# A nanobody against ribosomal protein YlxQ

Target, ribosomal protein YlxQ from Eubacteriales: MVDSKISNLLGLAMRAGNIVSGEETCKKELKKSLYLVIVAEDASNNTKKVFSDKCSYYNVPLKFMGTKDALGHCIGKTSRATIGIKDKKLATVLLNCMNHIDICP

Starting nanobody, numbered sequentially along the chain: EVQLVESGGGLVQTGGSLRLSCTASGSISILVVLGWYRQVPGTQYELVAGIFSRGSIGYEDSVKGRFTISRDNAKNTLYLQMNSLKPEDTGMYYCAGIGENSPDFSWGQGTQVTVSS

A model of the two together, with the target as the first chain:
């Protein structure tokens, strides 16, 4: 379940061009333009490992939140395992919102 | 906390235009996101348009091409120019924004827009 405040921010950000989605696109953009990566909690263990390693290497915040279906819905798309945030200030707002949500290791 | 006050709503015929204004109690440049939502009573709030602090803009699909969001930082005011209005655009319009260090959105009290056929 994605909180309504977070869902609204993600939807607007997608319409404003501040979101990329998809595992390959997020991997490509991670080094140069992402300030936060969100990975679905039901993403594969391989996907979680890849993004954990890459986000740690490039010092980009990583959060696990929602399901692939919930994340896709927030941005007006079908199922999505991974989304990337291209705006630094937006990433800060999202992280502040998520700090009240328990995150499974 | 930023306080937001909307104005400019009213009754207008199909095909008409309205301009909504939202005036902030502090500088709007500190807001990461500032935008317009609307609601018909008994329904969910619907995003209309929003502007990010760096200038990128998003529109809900049904208003794209008809509505224009803009801001005037010197007047601490957000605008929504609504053209080619349809009865479907009827609702209470709210200005809402969130700052980088804010725990939640600040919301105005709303301004009514009624589009008659």
């Amino acid at each position: 379940m994605v909180d309504s405040k977070i869902s609204n921010l993600l939807g607007l950000a997608m319409r404003a061009g501040n979101i990329v989605s998809g595992e390959e696109t997020c991997k490509k953009e991670l080094k140069k333009s992402l300030y936060l990566v969100i990975v679905a909690e039901d993403a594969s263990n391989n996907t979680k490992k890849v993004f954990s390693d890459k986000c740690s290497y490039y010092n980009v915040p990583l959060k696990f939140m929602g399901t692939k279906d919930a994340l896709g819905h927030c941005i007006g798309k079908t199922s999505r395992a991974t989304i990337g945030i291209k705006d630094k200030k937006l990433a800060t707002v999202l992280l502040n919102c998520m700090n009240h949500i328990d995150i499974c290791p | 906390e930023v306080q937001l006050v909307e104005s400019g709503g009213g009754l207008v015929q199909t095909g008409g235009s309205l301009r909504l204004s939202c005036t902030a109690s502090g500088s709007i440049s500190i807001l990461v996101v500032l935008g317009w939502y609307r609601q018909v009573p008994g329904t969910q709030y619907e995003l209309v348009a929003g502007i990010f602090s760096r200038g990128s803009i998003g529109y809900e699909d049904s208003v794209k091409g008809r509505f224009t969001i803009s801001r005037d930082n010197a007047k601490n005011t957000l605008y929504l120019q609504m053209n080619s209005l349809k009865p479907e655009d009827t609702g209470m319009y709210y200005c809402a924004g969130i700052g980088e260090n804010s725990p939640d959105f600040s919301w105005g009290q709303g301004t009514q827009v009624t589009v008659s056929s």

All structures and binding outcomes described here are computed from models of the complex, and none has been measured.

Mutant 1. With F105→Y in CDR3, predicted affinity rises over the starting design. Both rings pack against target K5 and L9, and binder E100 now also rests against target K89. Tyrosine keeps the aromatic face and adds a hydroxyl, which may suit a site shared by a charged lysine and a leucine. No new hydrogen bond appears, however, so the contacts give only a partial explanation. This mutant becomes the reference, the best design so far, on which further mutations are made.

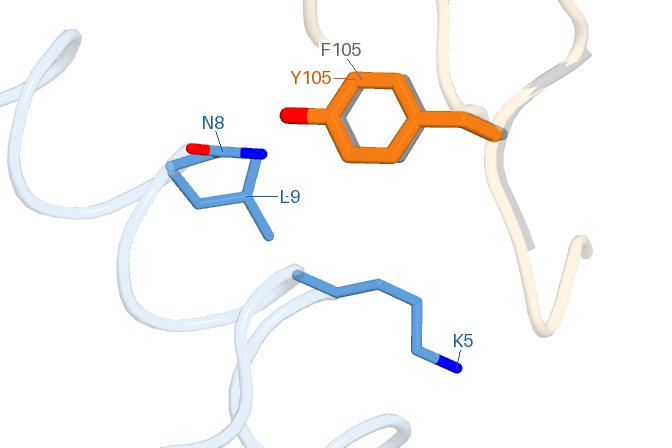
F105→Y beside target K5, N8 and L9, with the old side chain in gray, the new one in orange and the target's residues in blue. The close-ups each come from a single predicted structure, whose polar contacts are dashed; the text counts only contacts that most of the models share.

Mutant 2. The CDR3 mutations P103→T and D104→E leave predicted binding essentially unchanged. Threonine keeps proline's backbone hydrogen bond to target K5 and adds packing against target N96 and H100. The longer glutamate forms a salt bridge with K5, which the aspartate only grazes in this reference. Meanwhile binder V33 loses its packing on target L9, which may offset these additions. The reference stays as it is.

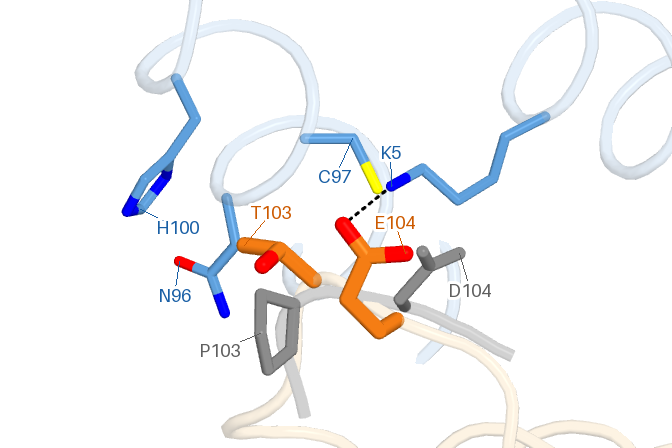
P103→T and D104→E with target K5, N96, C97 and H100.

Mutant 3. Combining V32→F in CDR1 with S56→E, I57→F and Y59→F in CDR2 gives a large predicted loss, and no reliable complex is obtained. In the reference, V32 packs against target K89 and V93, while S56 lies against target A16 and hydrogen-bonds to target N18. I57 and Y59 have only marginal contacts around target R15. Larger side chains at 32 and 56 could crowd sites that small ones already fill, but no single mutation can be blamed. None is kept.

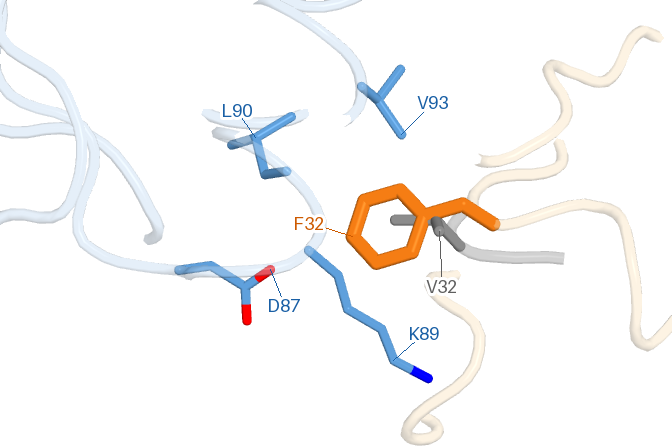
V32→F with target D87, K89, L90 and V93.

Mutant 4. G50→H and R54→K, both in CDR2, are computed to be strongly unfavorable, and the model cannot place the nanobody with confidence. In the reference, G50 just reaches target L12 and R54 just reaches target D87. Lysine preserves the positive charge, whereas histidine puts a ring where there was no side chain. Crowding near L12 is therefore a plausible cause, though the pair is not separated. Both are dropped.

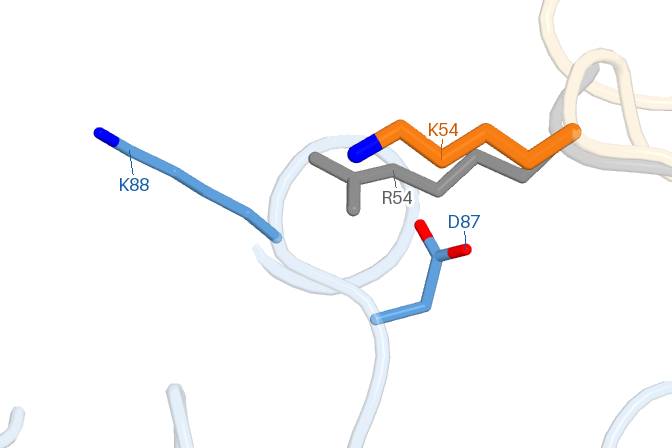
R54→K, laid onto the earlier design's pose, with target D87 and K88.

Mutant 5. Predicted binding is improved by R54→N in CDR2 together with I98→L in CDR3. Where arginine only brushed target D87, asparagine hydrogen-bonds to both D87 and target N18. A short amide can donate and accept hydrogen bonds, and it seems to fit these polar loop residues better than a long cation does. Leucine 98 packs on target V93, as isoleucine did. Elsewhere, binder F52 gains packing on target L9 as Y105 gives it up, and binder D61 forms a salt bridge with target R15. The new bonds make N54 an attractive explanation, but L98 may contribute. Both enter the reference.

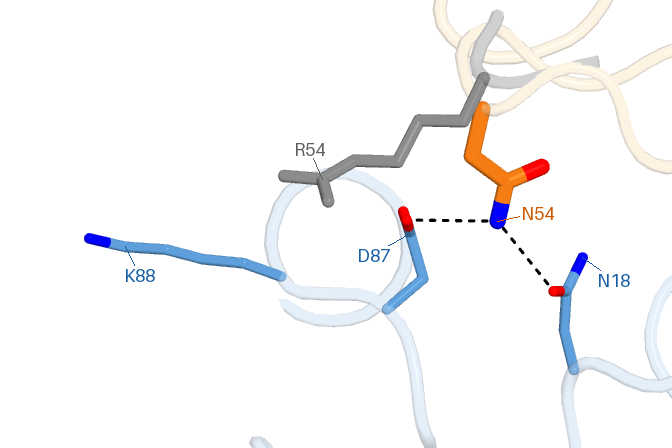
R54→N with target N18, D87 and K88.

Mutant 6. L31→F in CDR1, with G99→S, P103→T and D104→E in CDR3, yields a predicted gain. Position 31 has no persistent target contact with either side chain, and position 99 stays at the fringe of target V93. T103 keeps the backbone hydrogen bond to target K5 and the packing on target H100, and adds target N96. E104 bridges to K5, as D104 also does in this reference. The mutations at 103 and 104 were neutral in mutant 2, so the gain may come from an effect of F31 or S99 on loop shape, or from the changed background. The contacts do not settle this, and all four are carried forward.

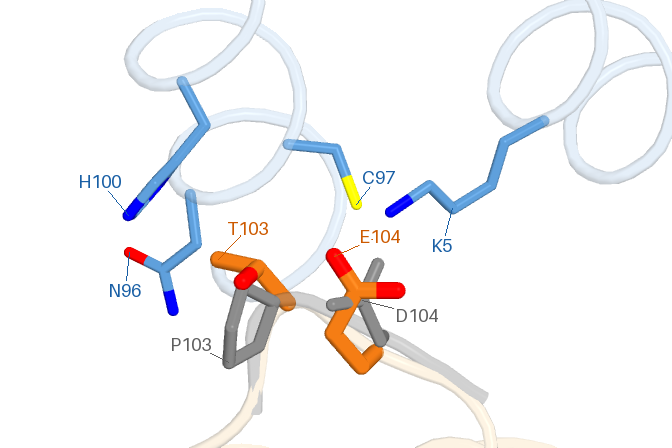
P103→T and D104→E beside target K5, N96, C97 and H100.

Mutant 7. With G50→Y in CDR2 and T103→Q in CDR3, predicted affinity falls sharply. Tyrosine packs on target L12 and hydrogen-bonds to its backbone. Glutamine keeps the backbone bond to target K5 and the packing on N96, but trades target H100 for V93. Binder F52 and S53 gain contacts with target D87, and S53 also with K89. At the same time, F52 leaves target L9, and hydrogen bonds are lost between binder N54 and target D87 and between binder E100 and target N96. As in mutant 4, bulk at position 50 may displace the binder, so that new contacts come at the expense of established ones. The reference is retained.

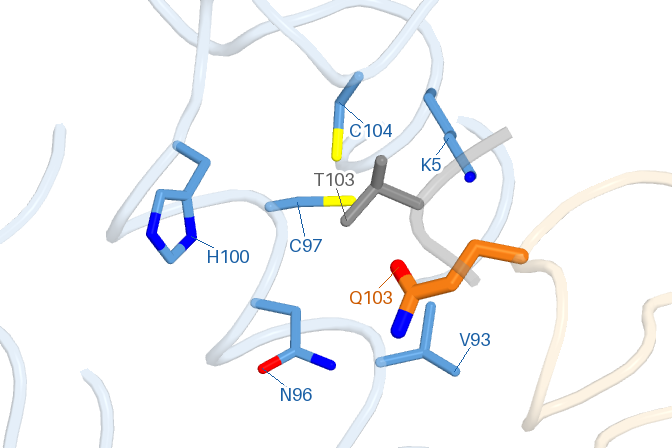
T103→Q with target K5, V93, N96, C97, H100 and C104.

Mutant 8. The combination of I57→L and G58→I in CDR2 with E100→T and T103→H in CDR3 ranks much lower. Position 57 remains peripheral, while I58 packs against target L12, R15 and A16, which glycine hardly reached. T100 meets target K89 and V93, giving up the packing on T92 and the backbone bond to N96. H103 loses its hold on target K5, N96 and H100 and lies against target I103 instead. Binder S29 and S53 find new partners at target K89 and D87, but binder L47, F52 and Y59 lose their contacts with target L12, L9 and R15, respectively. The pattern suggests a shifted binder, with no one mutation identifiable as the cause. The set is discarded.

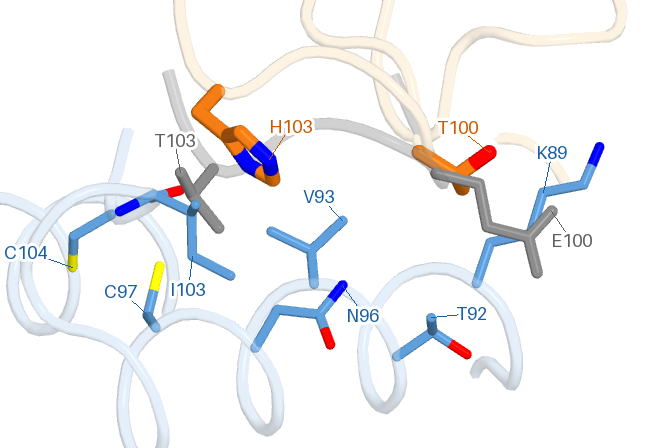
T103→H and E100→T with target K89, T92, V93, N96, C97, I103 and C104.

Mutant 9. Predicted binding is reduced by I57→K in CDR2 with Y105→F in CDR3. The contacts hardly change: position 57 still skims target R15 and A16, and the ring at 105 still packs on target K5. A preference for tyrosine would agree with mutant 1, but a lysine near R15 could also be repelled. Neither mutation is adopted.

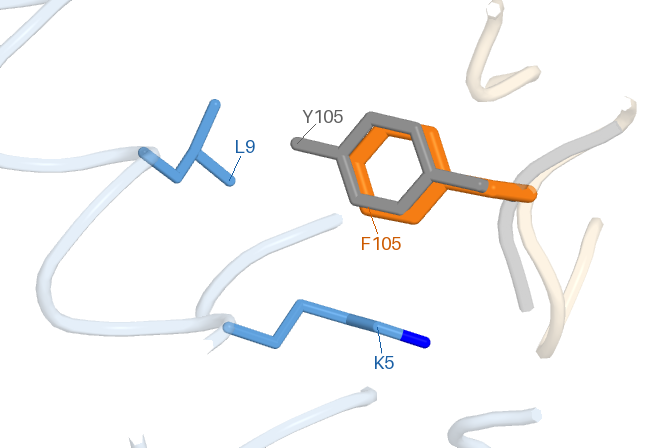
Y105→F with target K5 and L9.

Mutant 10. On its own, I57→P in CDR2 is computed to be unfavorable. Proline, like isoleucine, makes only glancing contact with target R15 and A16, but the neighboring binder S56 loses its hydrogen bond to target N18. Proline restricts the backbone and lacks an amide hydrogen, so it probably disturbs the geometry that presents S56. A residue can thus matter while scarcely touching the target. I57 remains.

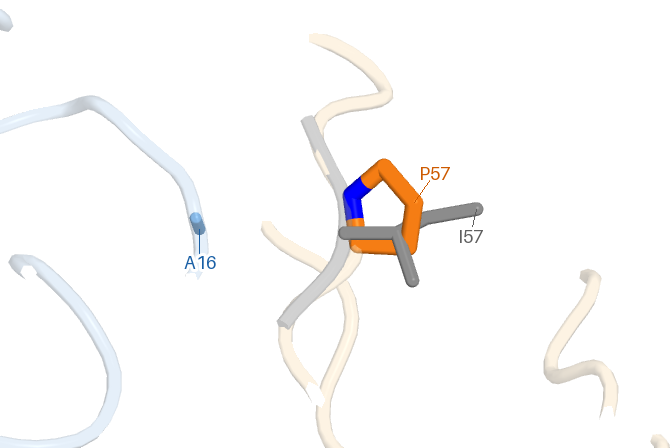
I57→P beside target A16.

Mutant 11. L98→R in CDR3 brings a predicted loss. Arginine still packs on target V93, but binder T103 loses its backbone hydrogen bond to target K5. Isoleucine and leucine both offer a compact nonpolar surface to this valine, whereas a long, charged side chain may need the loop to adjust around it. The reference keeps L98.

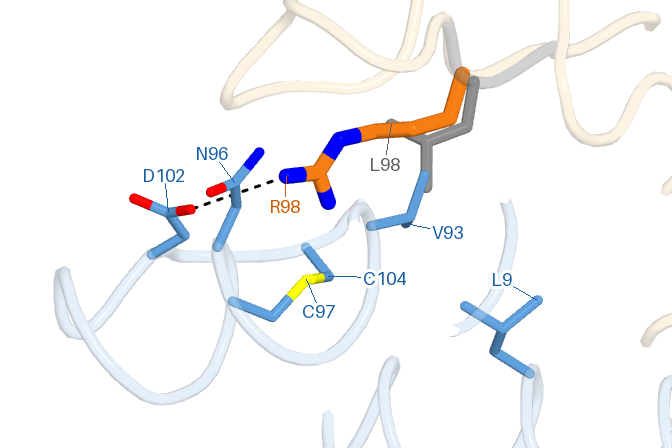
L98→R with target L9, V93, N96, C97, D102 and C104.

Mutant 12. Predicted affinity falls with Y105→I in CDR3. Isoleucine still packs on target K5, and binder E100 gains contact with target K89. However, both the T103 backbone hydrogen bond and the E104 salt bridge to K5 disappear. The flat ring may help hold the lysine and the binder loop in register, which a smaller, branched side chain seems unable to do. Y105 is retained.

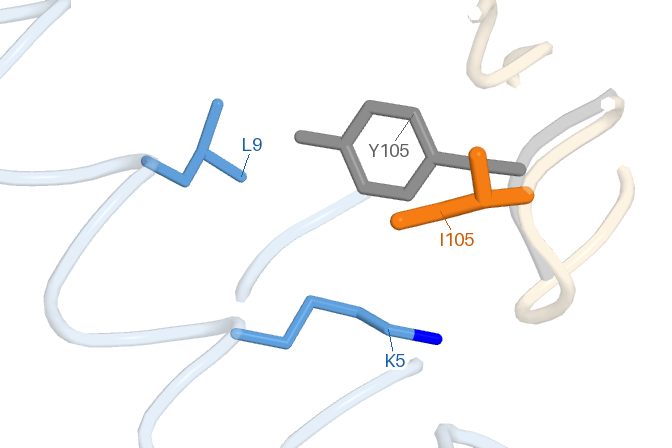
Y105→I with target K5 and L9.

Mutant 13. S53→A in CDR2 makes no appreciable difference to predicted binding. Serine and alanine both sit at the edge of target K89, and no other contact changes. The hydroxyl therefore appears to contribute little in this pose. The reference continues with serine.

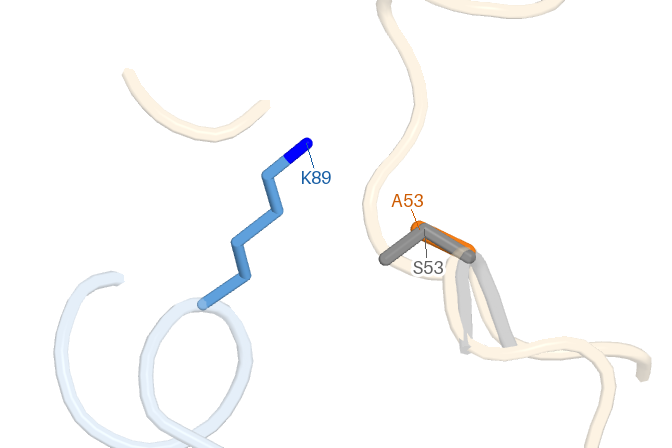
S53→A beside target K89.

Mutant 14. V32→F in CDR1, F52→I in CDR2, and E100→P and Y105→F in CDR3 together are computed to be very unfavorable. F32 contacts target K89, L90 and V93, just as valine does. F52 spanned target L9, L12, A13, A16 and L90, but isoleucine reaches only L12. P100 has no lasting contact, giving up target T92 and the backbone bond to N96. Binder F105 and L98 pick up target L9, and V33 picks up L12, yet L98 leaves target V93, and binder Y59 and D61 lose their bonds to target R15. Loss of the broad aromatic contact at 52 is a likely contributor, although it is not isolated. All four are rejected.

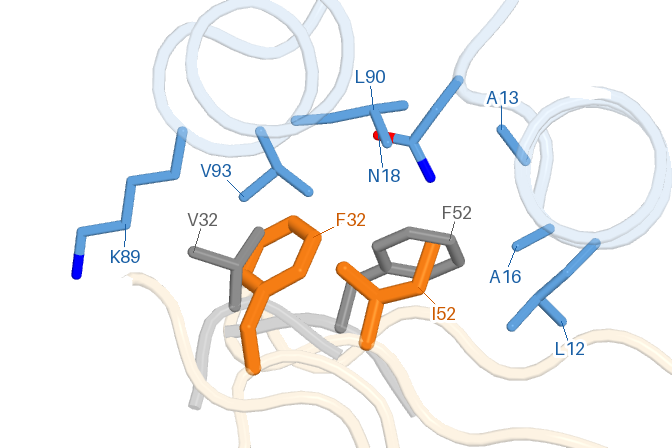
F52→I and V32→F with target L12, A13, A16, N18, K89, L90 and V93.

Mutant 15. F52→T, S53→E and N54→Y in CDR2, with Y105→V in CDR3, rank far lower, and no dependable binding geometry emerges. The mutations remove the F52 ring from its nonpolar patch, the N54 amide from target N18 and D87, and the Y105 ring from target K5. They also put an acid at 53, near target K89 but also near D87. Any of these could be costly, and their effects cannot be told apart. The reference stands.

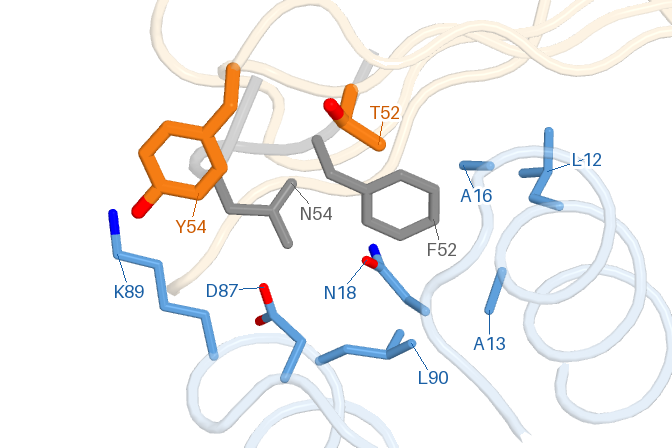
F52→T and N54→Y with target L12, A13, A16, N18, D87, K89 and L90.

Mutant 16. A large predicted loss follows I57→M and G58→E in CDR2, and the placement of the nanobody becomes uncertain. In the reference, both residues lightly touch target R15 and A16, and G58 also borders target L12. Glutamate might be expected to pair with R15, but this mutant and mutant 8 both suggest that position 58 has little room for a side chain. Since position 57 also changes in each, this remains an inference. Neither mutation is kept.

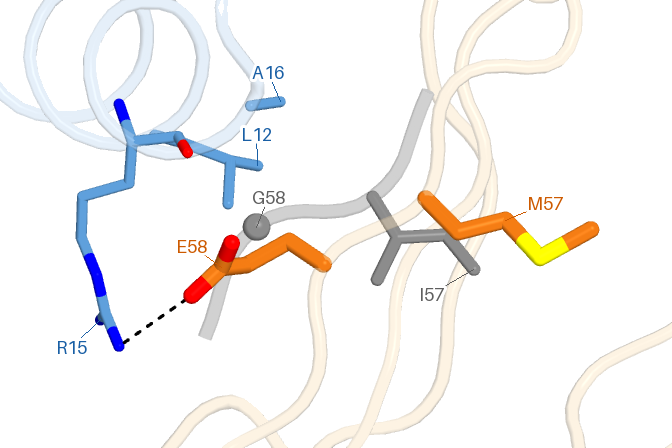
G58→E and I57→M with target L12, R15 and A16.

The best design is mutant 6, which carries L31→F, R54→N, I98→L, G99→S, P103→T, D104→E and F105→Y. It ranks far higher than the starting nanobody, and its interface is predicted with confidence.

Final nanobody: EVQLVESGGGLVQTGGSLRLSCTASGSISIFVVLGWYRQVPGTQYELVAGIFSNGSIGYEDSVKGRFTISRDNAKNTLYLQMNSLKPEDTGMYYCAGLSENSTEYSWGQGTQVTVSS

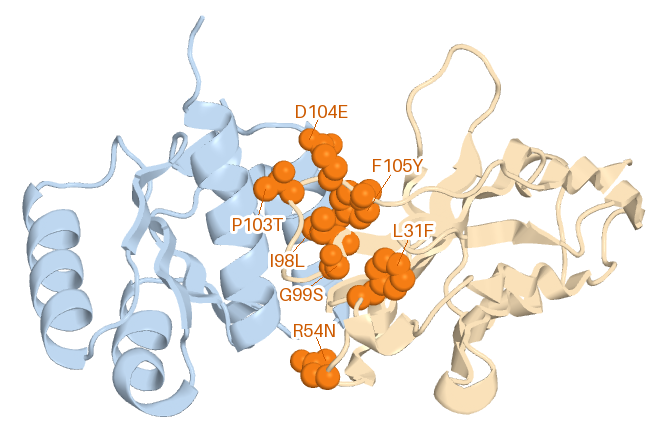
The whole final complex, with the target in pale blue, the binder in pale orange and the side chains that differ from the start as orange spheres.

For this target, the predictions favor a nonpolar center surrounded by well-placed polar groups. At the center, the aromatic ring of binder F52 covers target L9, L12, A13, A16 and L90. Aliphatic side chains complete the packing, with binder V33 on target L9, L47 on L12, V32 on K89, L90 and V93, and L98 on V93.

At the rim, the favored design has short hydrogen-bonding residues, N54 and S56, facing target N18, with N54 also reaching D87. Target R15 pairs with the binder acids E60 and D61 and with the backbone of Y59. Target K5 takes a backbone hydrogen bond from binder 103, a salt bridge from an acid at 104 and packing from a ring at 105, preferably tyrosine. Binder E100 and T103 hold the helix carrying target T92, N96 and H100, while position 53 accepts either serine or alanine.

The predictions disfavor proline at binder position 57, arginine at 98 and isoleucine at 105, each tested alone. Replacing F52 or E100, or adding side chains at G50 or G58, also looks best avoided, although these large predicted losses come only from combined mutations. New contacts offer no assurance of a predicted gain when they displace those already holding the interface together.